The starting design was a 63-residue helical minibinder directed at TsaE, a tRNA threonylcarbamoyladenosine biosynthesis protein from Desulfonatronospira.

Target sequence: MVDLSFVKPLFLPDEEATLELGRKLGLFFTSRGFFPAVFFCGELGTGKTTMIRGIVSALPGGDEAEVSSPSFNLANIYPTRPETLHVDLYRLQGLEPDQDVEELLAGQERLILLEWGDFLPESQRPRDRVDISLKFCNGSREALITLSGEGEKLRSSSICG

Starting design: SRPRFLLLTLALIAVLYGRDISPDELRAAVDIDEDEVDEEVYRVLHEELGYSDEDIERVIRRR

Predicted starting complex, target first:
Amino acid sequence: MVDLSFVKPLFLPDEEATLELGRKLGLFFTSRGFFPAVFFCGELGTGKTTMIRGIVSALPGGDEAEVSSPSFNLANIYPTRPETLHVDLYRLQGLEPDQDVEELLAGQERLILLEWGDFLPESQRPRDRVDISLKFCNGSREALITLSGEGEKLRSSSICG
Amino acid sequence: SRPRFLLLTLALIAVLYGRDISPDELRAAVDIDEDEVDEEVYRVLHEELGYSDEDIERVIRRR
Repeated sequence: MVDLSFVKPLFLPDEEATLELGRKLGLFFTSRGFFPAVFFCGELGTGKTTMIRGIVSALPGGDEAEVSSPSFNLANIYPTRPETLHVDLYRLQGLEPDQDVEELLAGQERLILLEWGDFLPESQRPRDRVDISLKFCNGSREALITLSGEGEKLRSSSICG
Repeated sequence: SRPRFLLLTLALIAVLYGRDISPDELRAAVDIDEDEVDEEVYRVLHEELGYSDEDIERVIRRR
């Protein structure tokens, strides 16, 4: 049995650290040509949207994006290459996702950045994904980041929960 | 594919932690079979994570 029993926390002392971690991820995705779905979980104010801003800022076309939490249409689309789909599932708390959510997430050729990903049932979560858990830590934040792959078993754990 | 997924995982760990991940910590997090250590994987382990050949021997699993 393979168990991801560690992915030690990344300490985020301030907002700039959260932005920089996001930038590192965006550069990694671009340099590797690798654009998984990225699932964020954590309480309000832990820096999910801030990290998304960091990621988007590091993508080609990111300087033309104004990143903010989606408010009316479930998702914002940013003109990066690939195009970025920024989804916020906060309003699904306690509800079953409908087919519009499933179709939105089933799209291809986009980088999907999803806030409140733990509101999706596990059966609806892409197996190829990055999970980012953000927590408050004594006035600062910590991030735990894992990569999952369909048909691959490196080690896995639930960070969101 | 497994080889690409392994490489991406190790490269991501190197981006996130630099040389601040010990061989024991990596072995606990990632199963690496000895036949999966091709040139690219070796480069990440040795150059980016800073592992010696002895460290790499401790990280791989012989199956």

The binder's first helix lay along a largely hydrophobic surface that included the target's Leu10, Phe28, Phe34, Ile145, Leu147 and Leu154. Its second helix and the adjoining loops met the target's Phe6, Lys8, Leu154 and Arg155. All structures and outcomes here were computed by structure prediction rather than measured. Each step made one substitution in the parent sequence, the best design up to that point.

## Step 1: Leu16 to Tyr

Binder Leu16, in the first helix, rested against the target's Leu10 and Ile145. Once Tyr was in the sequence, predicted affinity was far lower. The ring reached the same partners, but binder Arg4 lost its hydrogen bond to the backbone of target Arg32. A bulky, polar-tipped ring probably fitted this aliphatic patch poorly.

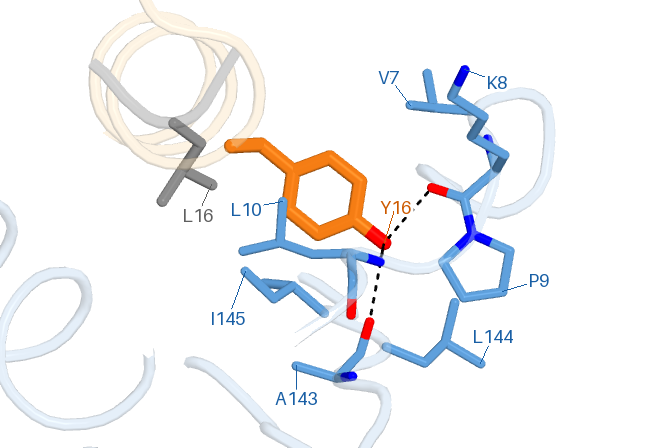
Leu16 to Tyr near target Leu10 and Ile145, with the old side chain gray, the new one orange and target residues blue. These views use one predicted model apiece and draw its polar contacts as dashes; the text counts only contacts that most of the models share.

## Step 2: Asp31 to Thr

Binder Asp31, in a loop, shared a backbone hydrogen bond with target Leu154. All told, the Thr variant was predicted to bind about as well as the parent, and it was not kept. Thr31 had no lasting target contact, so that bond seemed to contribute little.

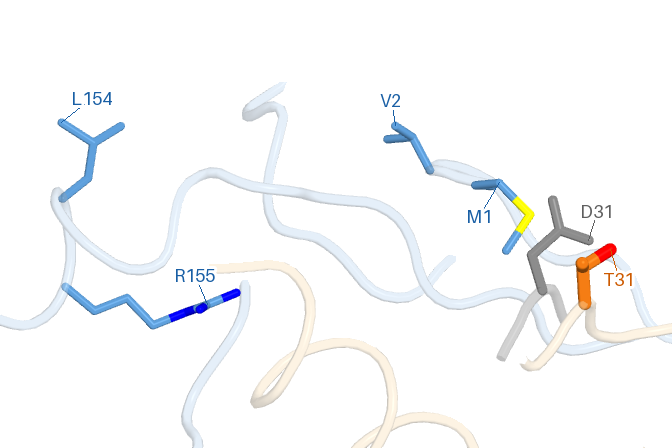
Asp31 to Thr, with target Met1, Val2, Leu154 and Arg155.

## Step 3: Asp31 to Ser

The same Asp31, with its backbone link to target Leu154, next became Ser. Predicted binding was essentially unchanged, and the parent stayed. The link again disappeared, and the two results together suggested that neither it nor the negative charge was needed.

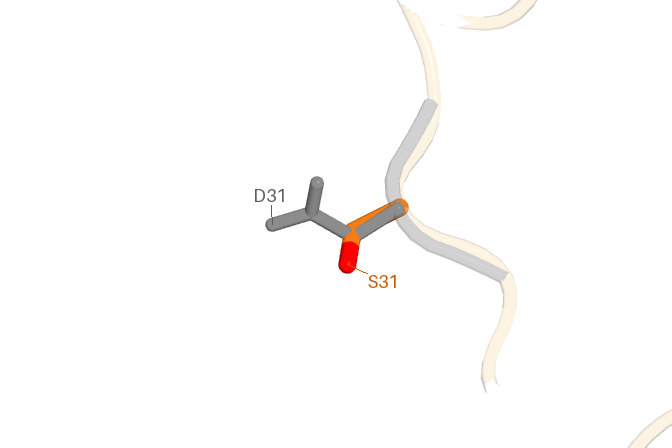
Asp31 to Ser, with the old binder overlaid on the new pose and no target residue near enough to draw.

## Step 4: Tyr17 to Ile

Binder Tyr17, at the end of the first helix, lay against target Lys8 and Leu10 and hydrogen-bonded to the Lys8 backbone. The bottom line on Ile was improved predicted binding, and this variant became the parent sequence.

Ile17 only grazed target Phe6, Lys8 and Leu10, but the binder settled differently. Its Phe5 left target Ser148 and Gly149 for Phe34 and Pro36, its Arg2 gained a salt bridge to target Asp128, and its Leu8 left target Arg32. Removing the large ring may have freed the helix to seat better.

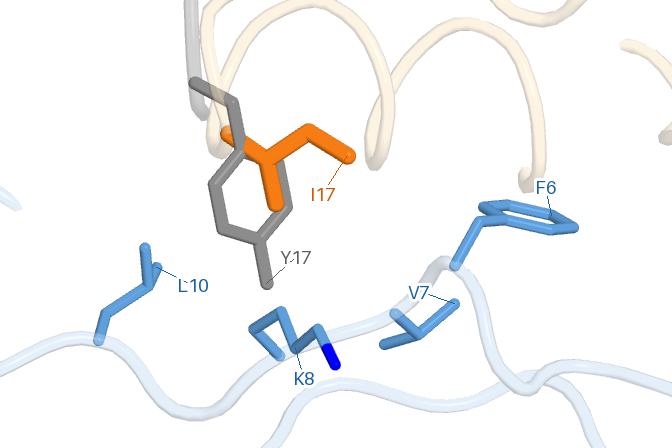
Tyr17 to Ile, with target Phe6, Val7, Lys8 and Leu10.

## Step 5: Glu25 to Lys

Binder Glu25, in the second helix, now leaned on target Phe6. With Lys introduced, the computed affinity fell sharply. Lys25 found no regular partner. Target Lys8 had paired with Glu25 in the starting design, so charge repulsion was a possible cause.

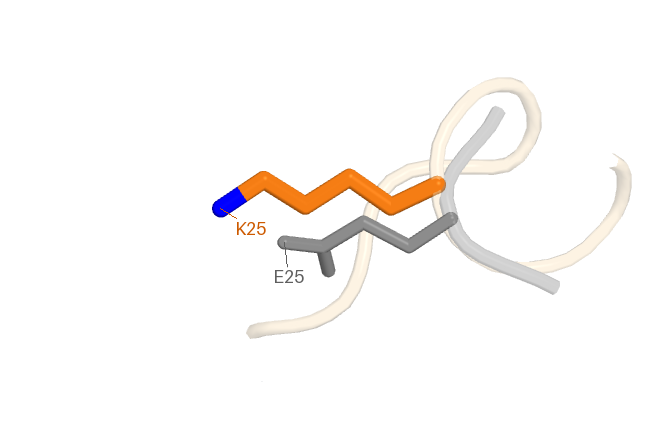
Glu25 to Lys, with the old binder overlaid on the new pose and no target residue within drawing range.

## Step 6: Glu48 to Lys

Binder Glu48, in the third helix, formed a salt bridge with target Arg32. The Lys mutant was predicted to be strongly affinity-reducing. The bridge vanished, and binder Glu25 also lost touch with target Phe6. Reversing the charge presumably turned an attraction into a repulsion.

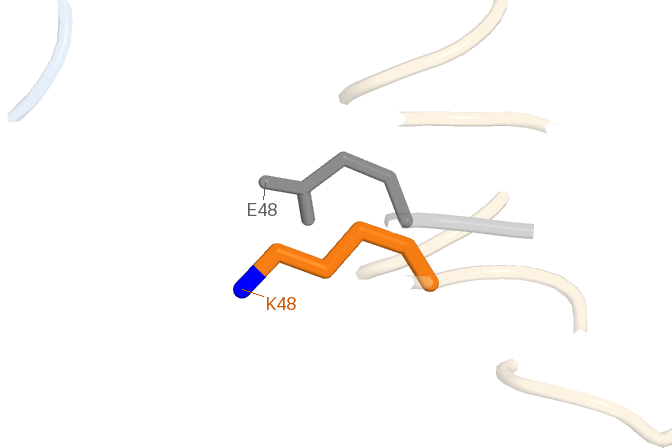
Glu48 to Lys, with the old binder overlaid on the new pose and no target residue close enough to show.

## Step 7: Leu16 to Thr

In the current parent, binder Leu16 nestled against Leu21 and Lys24 of the target helix. Once Thr replaced it, expected affinity was much lower, and the binder could not be placed reliably. Thr was probably too short and polar for this patch. Together with the earlier Tyr result, this pointed to a need for a medium-sized, nonpolar side chain.

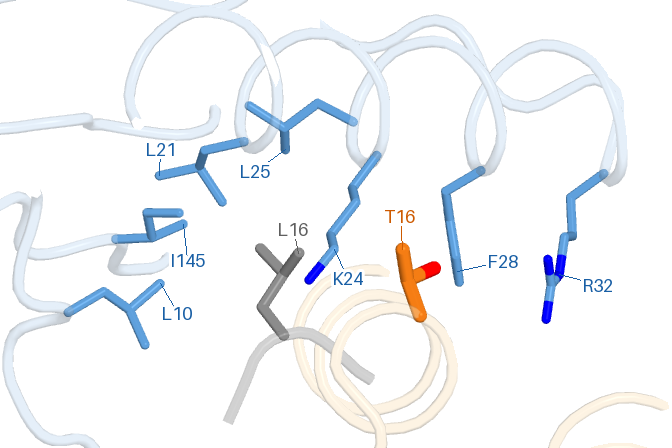
Leu16 to Thr, overlaid on the parent's pose, with target Leu21, Lys24, Leu25 and Ile145.

## Step 8: Arg19 to Phe

Binder Arg19, in the loop after the first helix, only brushed target Phe6. Overall, the Phe variant was predicted to bind far more weakly. Phe19 made no consistent contact, and the binder slid back toward its starting arrangement. Its Phe5 returned from target Phe34 and Pro36 to Ser148 and Gly149, and its Arg2 lost target Asp128. The local contacts did not explain this movement.

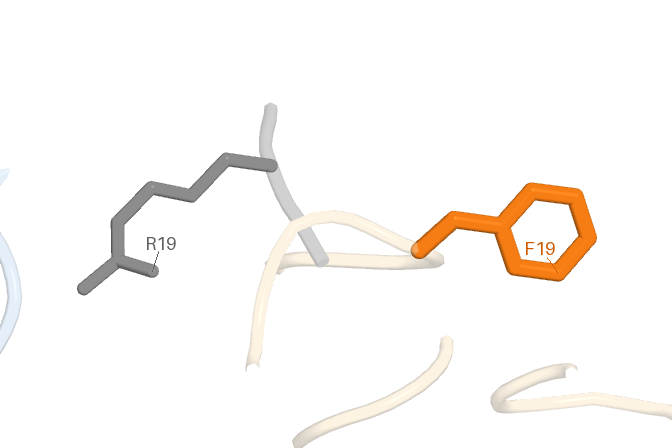
Arg19 to Phe, with the old binder overlaid on the new pose and no target residue near enough to draw.

## Step 9: Phe5 to Asp

Binder Phe5, early in the first helix, sat among target Phe34, Pro36, Asp128 and Arg129. With Asp there, predicted binding was greatly weakened relative to the parent, and no trustworthy arrangement emerged. The substitution likely removed a hydrophobic anchor while putting a negative charge near target Asp128.

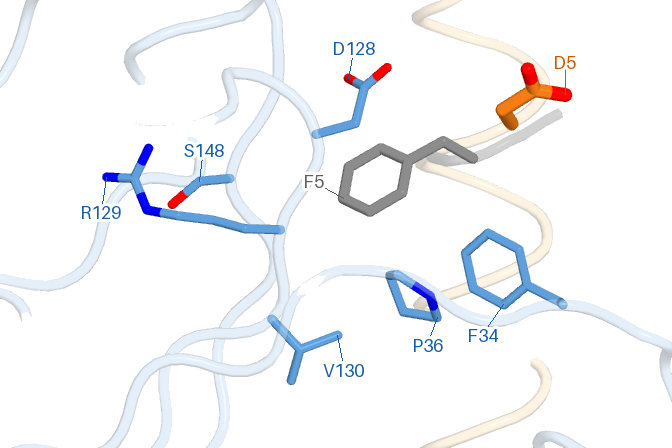
Phe5 to Asp, with target Phe34, Pro36, Asp128, Arg129 and Val130.

## Step 10: Leu8 to Tyr

Binder Leu8, a helical turn further along, touched target Phe34. On balance, Tyr left predicted binding about the same and was not adopted. The ring added contacts with target Phe28 and Arg32. Elsewhere, binder Arg4 hydrogen-bonded to the target's Gly33 backbone, binder Leu10 met target Phe6, and binder Ile13 met target Thr146. There was apparently room for a ring, but the extra contacts brought no clear benefit.

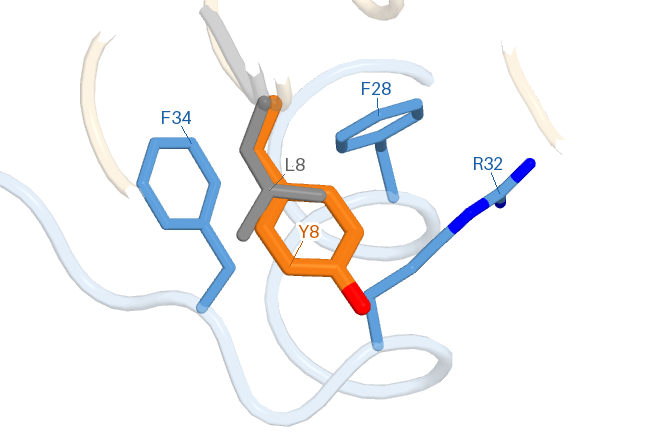
Leu8 to Tyr, with target Phe28, Arg32 and Phe34.

## Step 11: Arg4 to Lys

Binder Arg4, in the first helix, skimmed target Arg32, Gly33 and Phe34. With Lys introduced, the modelled affinity held roughly steady, and the parent was retained. Lys4 had no persistent contact, which suggested a peripheral position where either basic residue would serve.

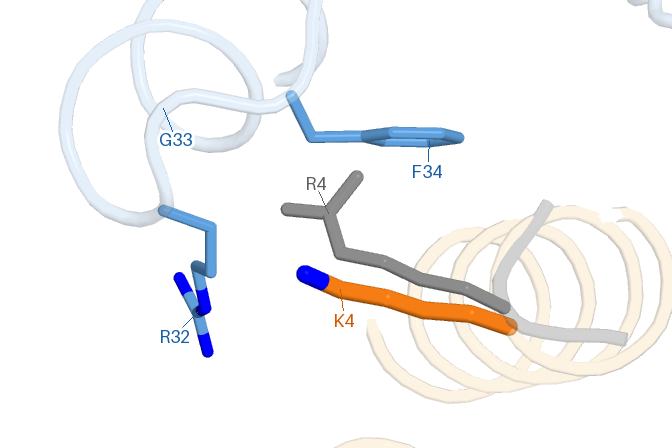
Arg4 to Lys, with target Arg32, Gly33 and Phe34.

## Step 12: Thr9 to Ala

Binder Thr9, in the first helix, faced Leu147 on a target strand. The Ala mutant was predicted to be affinity-enhancing and became the new parent sequence, carrying Ile17 with it.

Ala9 kept the Leu147 contact. Binder Arg2 gained hydrogen bonds to the backbone and side chain of target Ser148, and binder Leu6 reached target Val2. Ala favors helices and has no hydroxyl to bury, so it may have let the helix lie more snugly against this nonpolar surface.

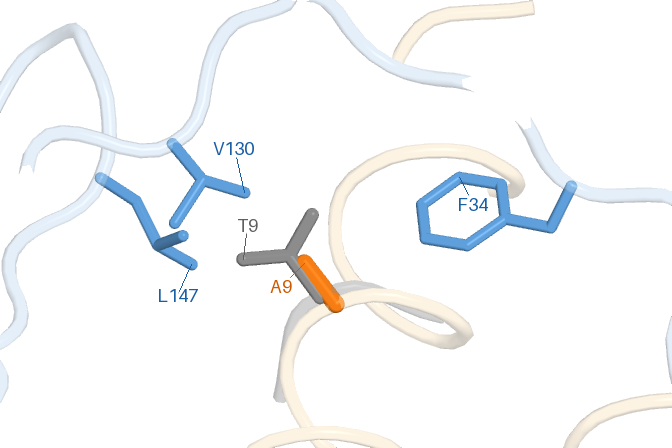
Thr9 to Ala, with target Phe34, Val130 and Leu147.

## Step 13: Leu12 to Met

Binder Leu12, midway along the first helix, pressed against target Leu25 and Phe28. Once Met took its place, predicted affinity was lower. Met12 kept those partners and extended to target Phe29 and Val130, but binder Leu16 lost target Ile145. The longer, more flexible chain may have gained its reach at the expense of neighboring packing.

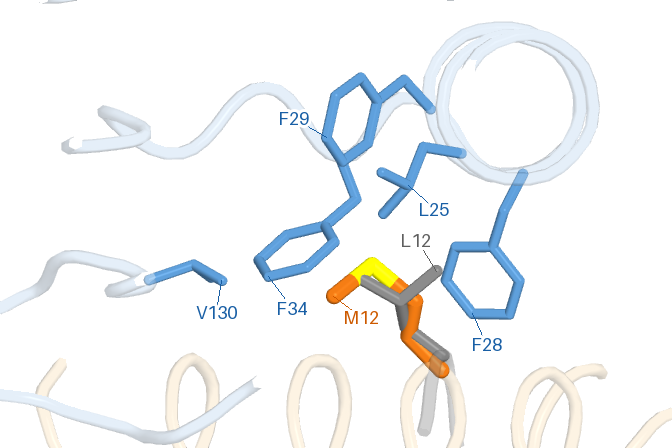
Leu12 to Met, with target Leu25, Phe28, Phe29 and Val130.

## Step 14: Ala28 to Gly

Binder Ala28, in the second helix, made only glancing contact with target Asp3. All told, the Gly variant was expected to bind much more weakly. That contact faded, and the distant binder Arg2 lost its hydrogen bonds to target Arg127 and Ser148. Gly may have loosened the helix and disturbed how the whole binder sat.

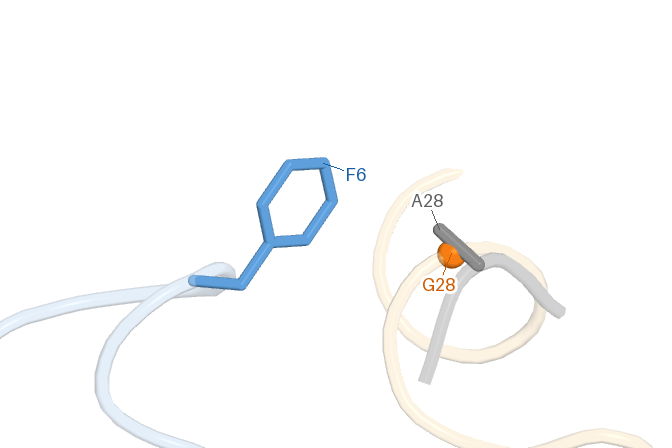
Ala28 to Gly, with the old binder overlaid on the new pose and target Phe6 drawn.

## Step 15: Phe5 to Tyr

Binder Phe5 now occupied a pocket lined by target Phe34, Pro36, Asp128, Arg129 and Val130. With Tyr there, computed binding was markedly weakened.

The binder moved, and the ring left target Pro36, Arg129 and Val130 for a patch including Leu147, Gly149 and Leu154, hydrogen-bonding to the Ser148 backbone. Binder Arg2 lost its salt bridge to target Asp128 and its bonds to the Arg127 and Ser148 backbones. As with Asp, the pocket seemed not to accept a polar group.

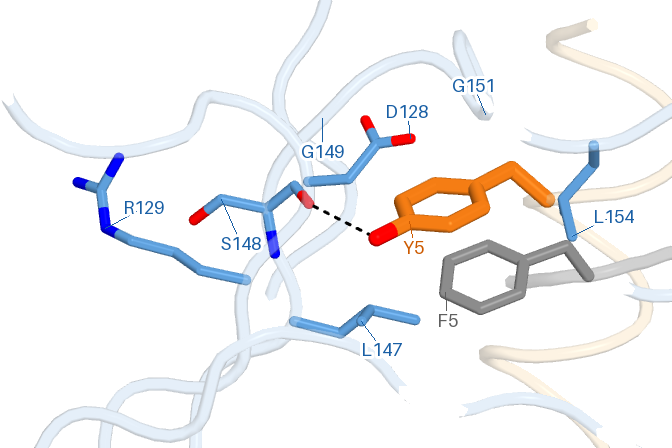
Phe5 to Tyr, with the old binder overlaid on the new pose, near target Asp128, Leu147, Ser148, Gly149 and Leu154.

## Step 16: Ile21 to Arg

Binder Ile21, in the loop between the first two helices, lay against target Phe6. The net result for Arg was far poorer predicted binding, with the binder's placement left uncertain. A long, charged chain was probably a poor substitute for a compact hydrophobic one against that ring.

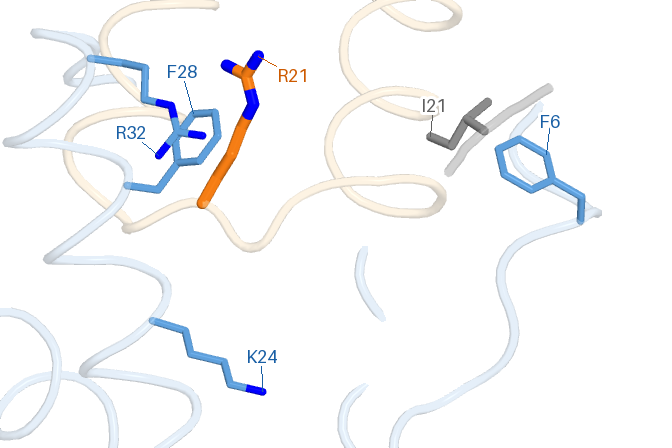
Ile21 to Arg, overlaid on the parent's pose, with target Phe6, Lys24, Phe28 and Arg32.

## Step 17: Val15 to Ile

Binder Val15, late in the first helix, touched target Phe28. With Ile introduced, the predicted affinity dropped steeply. Ile15 also reached target Lys24, while binder Leu16 lost target Leu25. The added carbon may have wedged the helices apart, although the contact changes were modest for so large an effect.

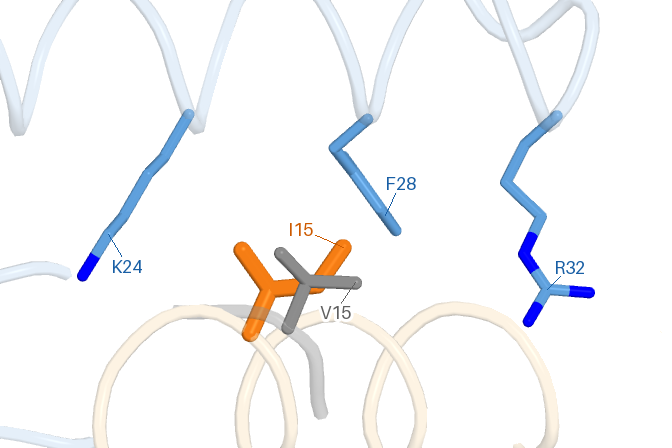
Val15 to Ile, with target Lys24, Phe28 and Arg32.

## Step 18: Val30 to Ile

Binder Val30, in the loop after the second helix, lightly touched target Met1. The Ile mutant was predicted to be roughly affinity-neutral and was set aside. Ile30 rested on target Val2, but a contact at the presumably flexible chain end seemed to matter little.

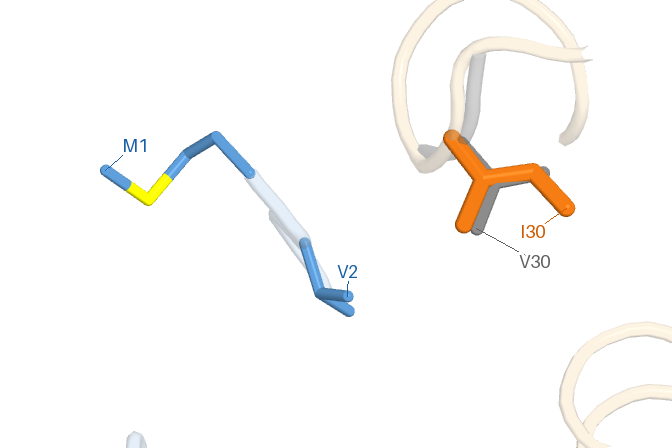
Val30 to Ile, with target Met1 and Val2.

## Step 19: Ile21 to Asn

Binder Ile21, still against target Phe6, was this time replaced by Asn. Once Asn was in the sequence, expected affinity was far lower, and no dependable binding arrangement was found. Since charged Arg and neutral Asn fared alike, the likely cause was the loss of a hydrophobic side chain, which may also have supported the binder's own loop.

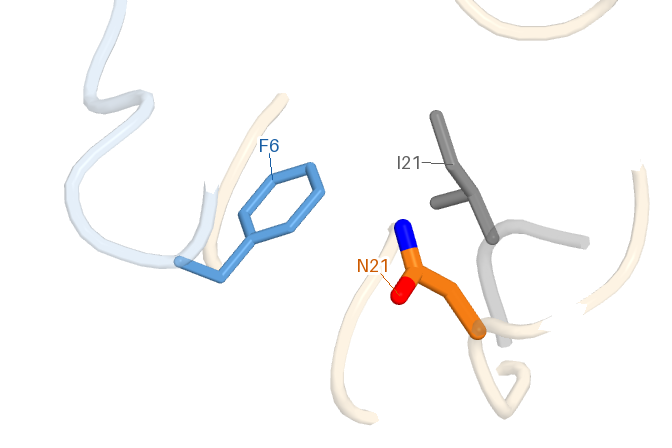
Ile21 to Asn, overlaid on the parent's pose, with target Phe6.

## What the target favored

The best design combined Tyr17 to Ile with Thr9 to Ala. It was predicted to bind far better than the starting design, through a confidently modelled interface.

Final design: SRPRFLLLALALIAVLIGRDISPDELRAAVDIDEDEVDEEVYRVLHEELGYSDEDIERVIRRR

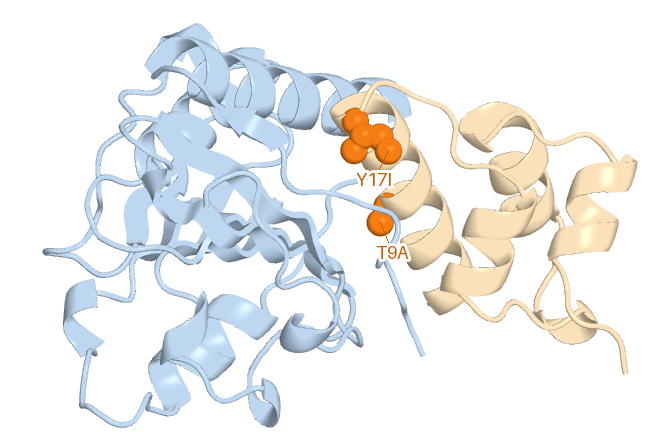
The whole final complex, with the target pale blue, the binder pale orange and the substituted Ala9 and Ile17 side chains as orange spheres.

The predictions favored a closely fitted nonpolar face on the binder's first helix. This meant Phe5 in the pocket by target Phe34 and Pro36, a small Ala9 against target Leu147, Leu12 and Val15 against target Phe28, Leu16 against target Leu21 and Leu25, and Ile rather than Tyr at position 17 beside target Leu10. Outside that helix, they favored hydrophobic Ile21 and acidic Glu25 by target Phe6, and the salt bridge from Glu48 to target Arg32. Binder Arg2's links to target Asp128 and Ser148 accompanied the gains, though that residue was never itself substituted.

Binder positions 4, 8, 30 and 31 tolerated the changes tried. The predictions argued against polar groups at binder positions 5, 16 and 21, longer side chains at 12 and 15, Lys at 25 and 48, Phe at 19 and Gly at 28. Throughout, a good fit appeared to matter more than added contacts.